A nanobody against a Pseudomonas DNA-binding response regulator

The most distinctive residue of the site was a target leucine at the end of a helix, which met the starting nanobody with both its side chain and its backbone. The target was a DNA-binding response regulator from an unclassified Pseudomonas, possibly just one domain of it. All structures and outcomes here were computed, and none was confirmed by experiment.

Target sequence: MQEREHTRKRPGRTTPREFEVLKLVLLGYSNKDIAQQLGISDYTARDHVSALLKKNQVKNRAQLIALHVSGSRKKKLEHPYI

Starting nanobody: QVQLVESGGGLVQAGGSLRLSCAASGRTLSPLVMGWFRQAPGKEREFVAVVRLRRGTTDYAHSVKGRFTISRDNAKNTVYLQMNSLKPEDTAVYYCAVVSSTELPELKTYWGQGTQVTVSS

Residues were numbered sequentially along each chain, without an antibody numbering scheme. Each round made one mutation in the nanobody and compared the result with the baseline, the best design up to that point.

1. Aspartate in place of Pro105 left predicted affinity about the same, and the baseline stood. Both residues lay against target Phe19 from their position in CDR3. A carboxylate is a less natural partner for an aromatic face than a proline ring, but the exchange carried no evident cost in this design.

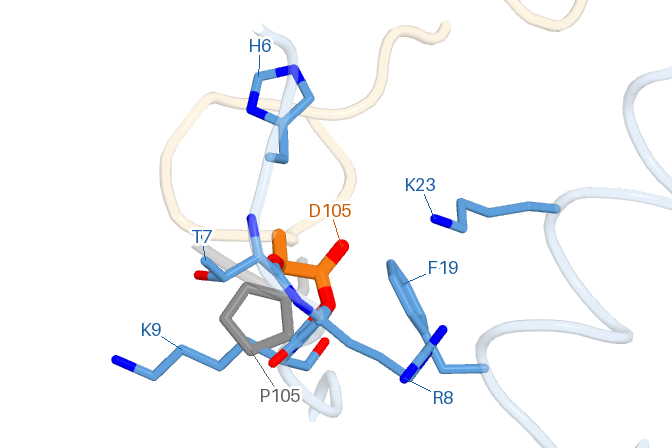
Aspartate (orange) in place of Pro105 (gray), with the old binder laid onto the new pose and target residues including Arg8, Lys9, Phe19 and Lys23 in blue. Dashes in these pictures mark polar contacts in a single prediction; only those that persist from model to model count as bonds in the text.

2. With isoleucine in place of Pro31, the design ranked level with the baseline and was set aside. This CDR1 position only grazed target Leu27 before and after, so the larger hydrophobic side chain found nothing more to cover.

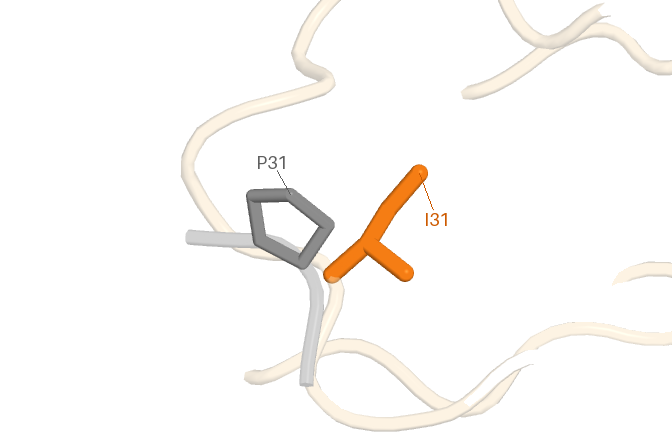
Isoleucine in place of Pro31, with no target residue near enough to be drawn.

3. Valine in place of Pro105 made no appreciable difference to the ranking and was not kept. Proline had rested on target Phe19, but the variant could not be placed reliably, so it remained unclear whether valine did the same.

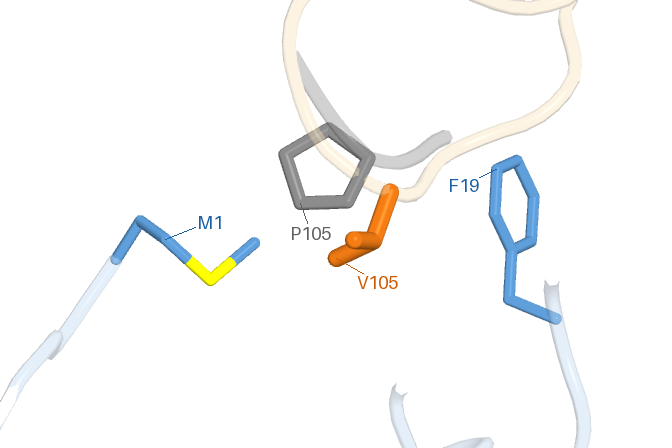
Valine in place of Pro105, with target Met1 and Phe19.

4. Arginine in place of Leu32 gave a poorer predicted binder, and leucine stayed. From CDR1, the leucine had nestled against target Lys23, Leu26 and Leu27. The variant's pose was uncertain, but a positive charge would plausibly be unwelcome between two leucines and a lysine.

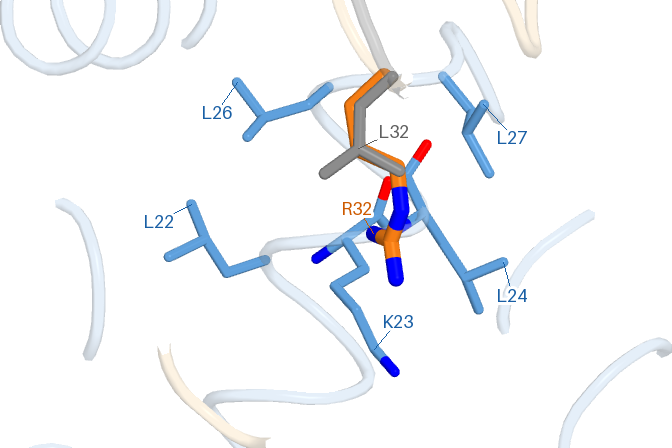
Arginine in place of Leu32, laid onto the earlier design's pose, with target Leu22, Lys23, Leu24, Leu26 and Leu27.

5. Alanine in place of Val33 came out about even in the prediction, leaving the baseline as it was. The CDR1 valine had contacted target Leu26 and Ile65, whereas alanine only just reached Leu26. Those valine contacts apparently brought little net benefit.

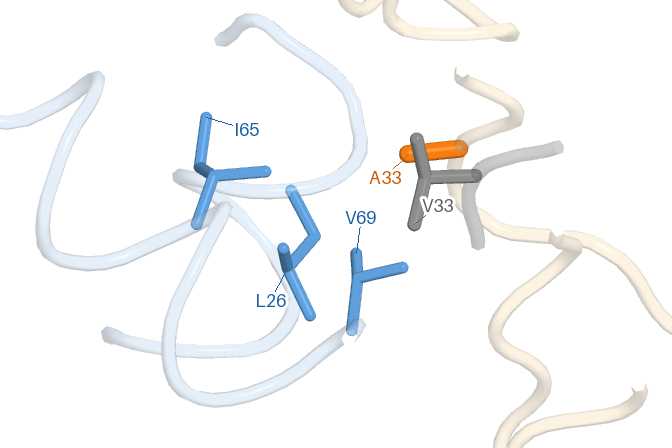
Alanine in place of Val33, with target Leu26, Ile65 and Val69.

6. With lysine in place of Arg55, predicted affinity rose, and the variant became the baseline. Both CDR2 residues made a backbone-to-backbone hydrogen bond with target Leu27, lay along Gly28, Tyr29 and Asp33, and formed a salt bridge with Asp33. Lysine preserved the charge pairing, but the unchanged contacts did not explain the gain.

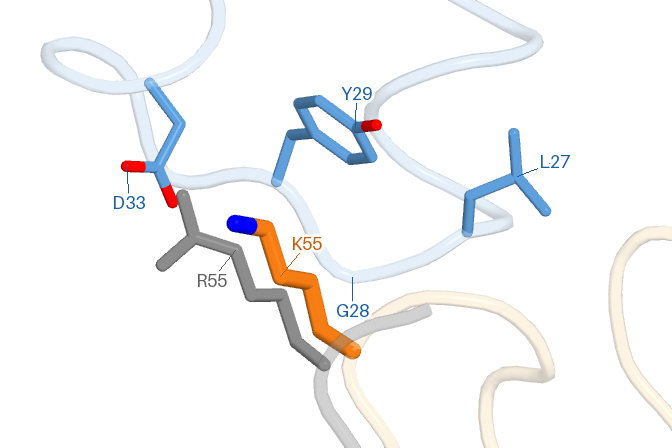
Lysine in place of Arg55, with target Leu27, Gly28, Tyr29 and Asp33.

7. The design with proline in place of Leu32 was predicted to bind far more weakly and was dropped. No dependable pose emerged. Proline lacks leucine's reach toward target Lys23, Leu26 and Leu27, and its ring may also have distorted CDR1. Together with round 4, this suggested that the patch needed a sizeable nonpolar side chain.

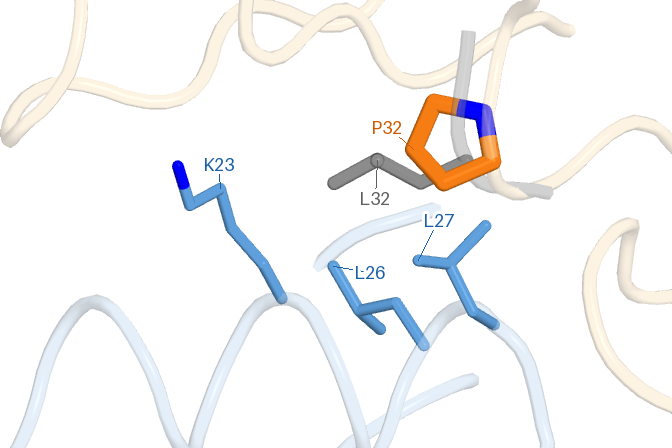
Proline in place of Leu32, laid onto the earlier design's pose, with target Lys23, Leu26 and Leu27.

8. Valine in place of Leu53 ranked about the same, so the baseline held. Leucine had brushed target Leu26 and Leu27, and valine brushed only Leu27. This CDR2 side chain seemed too peripheral for a small trim to matter.

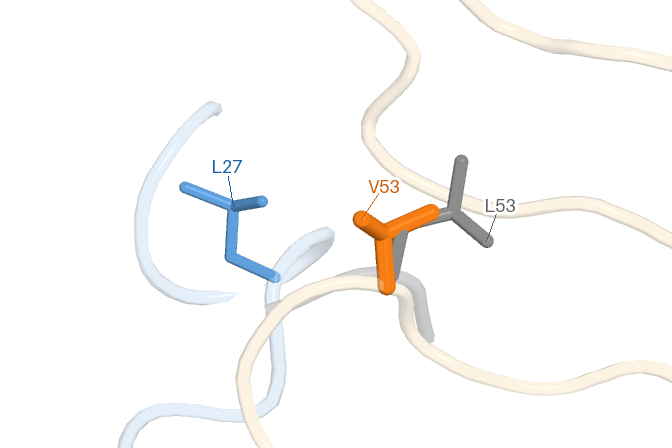
Valine in place of Leu53, with target Leu27.

9. Methionine in place of Thr109 came out far behind in the prediction, and threonine was retained. The CDR3 threonine had hydrogen-bonded to the backbone of target His68 and leaned on Val69. Methionine is longer and has no hydroxyl, so either crowding or a lost hydrogen bond could have been responsible. The modelled complex was too uncertain to tell.

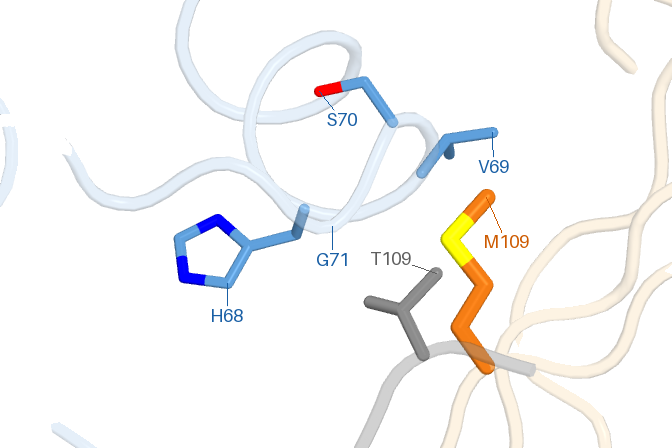
Methionine in place of Thr109, with target His68, Val69, Ser70 and Gly71.

10. With tryptophan in place of Val33, predicted affinity fell steeply, and the mutation was discarded. The variant had no trustworthy placement on the target. Since alanine had been tolerated here, the likeliest reading was that an indole ring could not fit where valine met target Leu26 and Ile65.

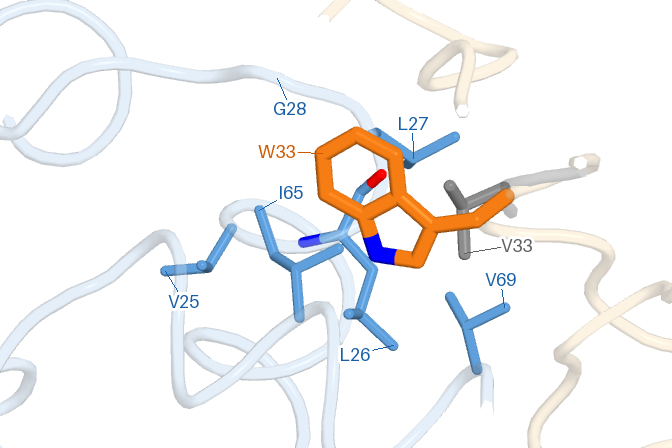
Tryptophan in place of Val33, laid onto the earlier design's pose, with target residues including Leu26, Ile65 and Val69.

11. Alanine in place of Val33, now on the baseline carrying Lys55, gave a better predicted binder and was carried forward. Valine's contacts with target Leu26 and Ile65 gave way to glancing ones with Leu26 and Val69, while binder Thr109 gained a hydrogen bond to the backbone of target Val69. The smaller side chain may have let CDR3 settle closer. The same mutation had been neutral in round 5, so its value seemed to depend on the rest of the design, although the contacts showed no direct link to Lys55.

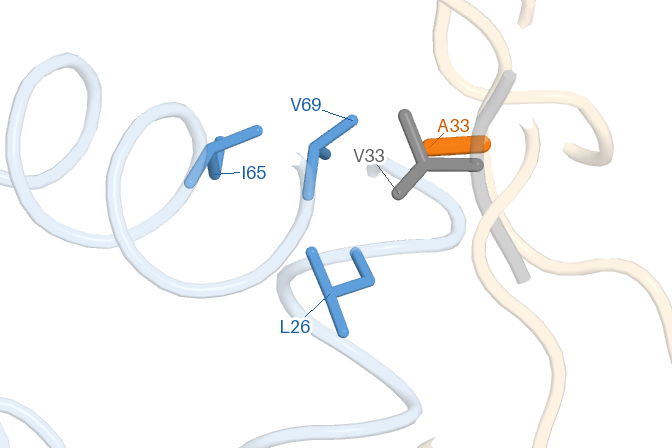
Alanine in place of Val33, shown beside target Leu26, Ile65 and Val69.

12. Aspartate in place of Pro105, repeated on the baseline with Ala33 and Lys55, ranked lower, and proline stayed. Either residue still touched target Phe19, so the contacts did not account for the difference from round 1. Any penalty for setting a charge beside that ring appeared to depend on the background.

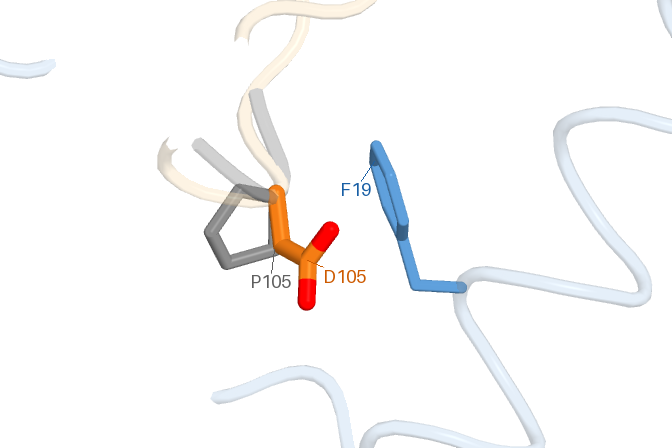
Aspartate in place of Pro105, with target Phe19.

13. With serine in place of Arg52, the nanobody was predicted to bind far more tightly and became the baseline. The CDR2 arginine had stretched across target Leu26, Leu27, Gly28 and Ile65. Serine touched only Leu27, but made a hydrogen bond to its backbone. Elsewhere, binder Val50 gained contact with target Val69, and binder Val99 with target His68. Removing a long, charged side chain from a largely nonpolar surface probably allowed a closer fit, with the small polar residue well suited to the backbone at the helix end.

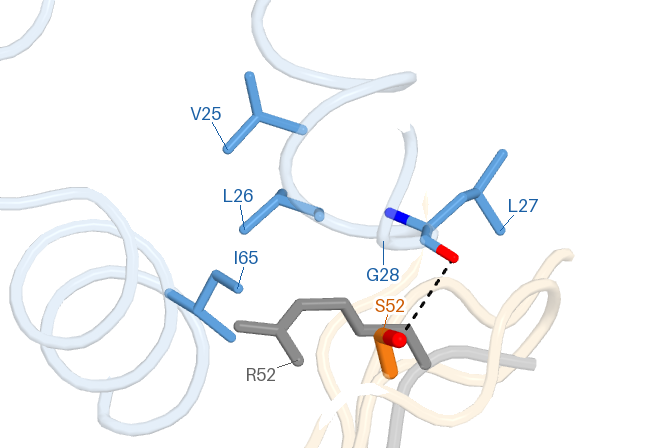
Serine in place of Arg52, with target Val25, Leu26, Leu27, Gly28 and Ile65.

14. Phenylalanine in place of Ala97 made a poorer predicted binder and was not adopted. At the base of CDR3, the ring pressed against target Val69, which alanine had scarcely reached, and the pose shifted. Binder Phe37, Ser101 and Trp111 picked up contacts with target Ala66, Lys23 and Val69, respectively. However, binder Arg54 lost its backbone hydrogen bond with target Leu27, and the Val50 and Val99 contacts gained in round 13 disappeared. The new packing apparently did not make up for what it displaced.

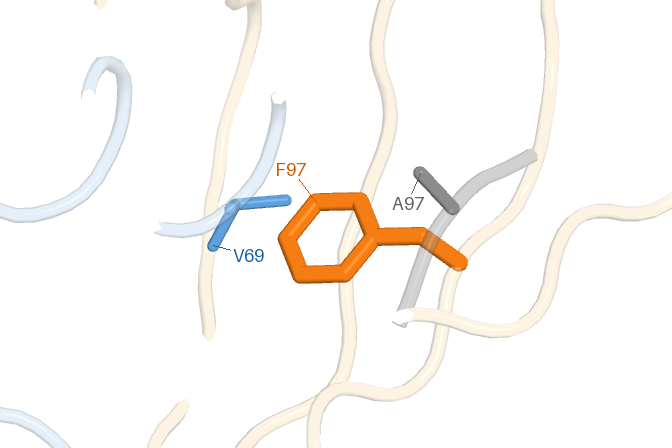
Phenylalanine in place of Ala97, with target Val69.

15. Aspartate in place of Val99 ranked far lower, leaving the baseline unchanged. The CDR3 valine had sat against target His68 and Val69. The variant yielded no reliable structure of the complex, but burying a carboxylate there would be expected to cost both hydration and hydrophobic contact.

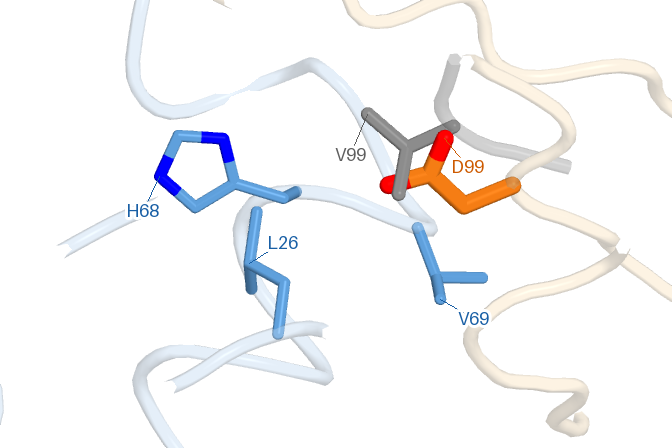
Aspartate in place of Val99, with target Leu26, His68 and Val69.

16. With alanine in place of Arg54, predicted affinity held roughly steady, and the baseline kept arginine. Alanine lost the hydrogen bond to target Tyr29, yet still touched Leu27 and Tyr29 and preserved the backbone-to-backbone bond with Leu27. This CDR2 position therefore seemed to contribute mainly through its main chain.

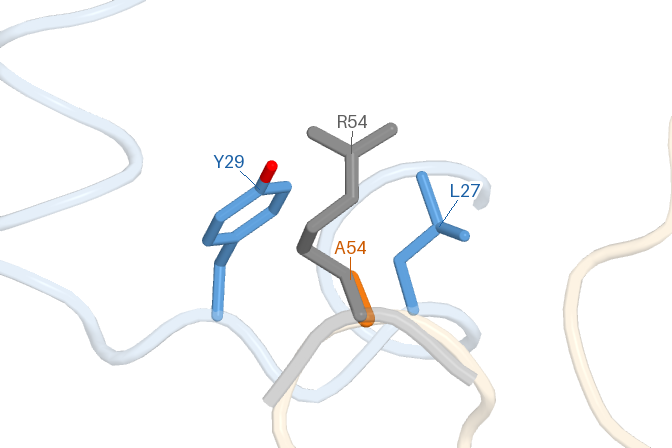
Alanine in place of Arg54, with target Leu27 and Tyr29.

The best design overall came from round 13 and carried alanine in place of Val33, serine in place of Arg52 and lysine in place of Arg55. It was a far better predicted binder than the starting nanobody, and its interface was modelled with confidence.

Final nanobody: QVQLVESGGGLVQAGGSLRLSCAASGRTLSPLAMGWFRQAPGKEREFVAVVSLRKGTTDYAHSVKGRFTISRDNAKNTVYLQMNSLKPEDTAVYYCAVVSSTELPELKTYWGQGTQVTVSS

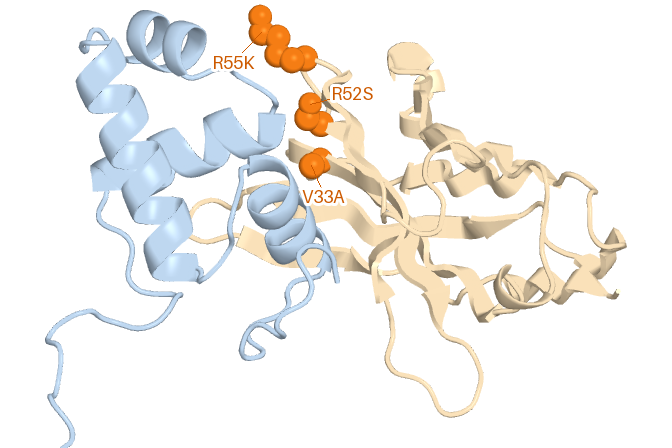
The whole final complex, with the target in pale blue, the binder in pale orange and the side chains that differ from the start as orange spheres.

Against this target, the predictions favored nonpolar side chains over the helices: binder Leu32 against target Lys23, Leu26 and Leu27, and binder Val99 against target His68 and Val69. Binder Phe37, Phe47, Val50, Leu107 and Trp111 extended that cover, though none was mutated. They also favored hydrogen bonds to the target's backbone, from binder Ser52, Arg54 and Lys55 to Leu27, and from binder Thr109 to His68, Val69 and Gly71.

On the binder, the preferred side chains were small at 33 and 97, small and polar at 52, and threonine at 109. At 55, lysine came out ahead of arginine as the partner for target Asp33, while positions 31, 53 and 54 each tolerated the one replacement tried. The predictions argued against arginine or proline at 32, aspartate at 99, methionine at 109, aromatic bulk at 33 or 97 and, less consistently, aspartate at 105.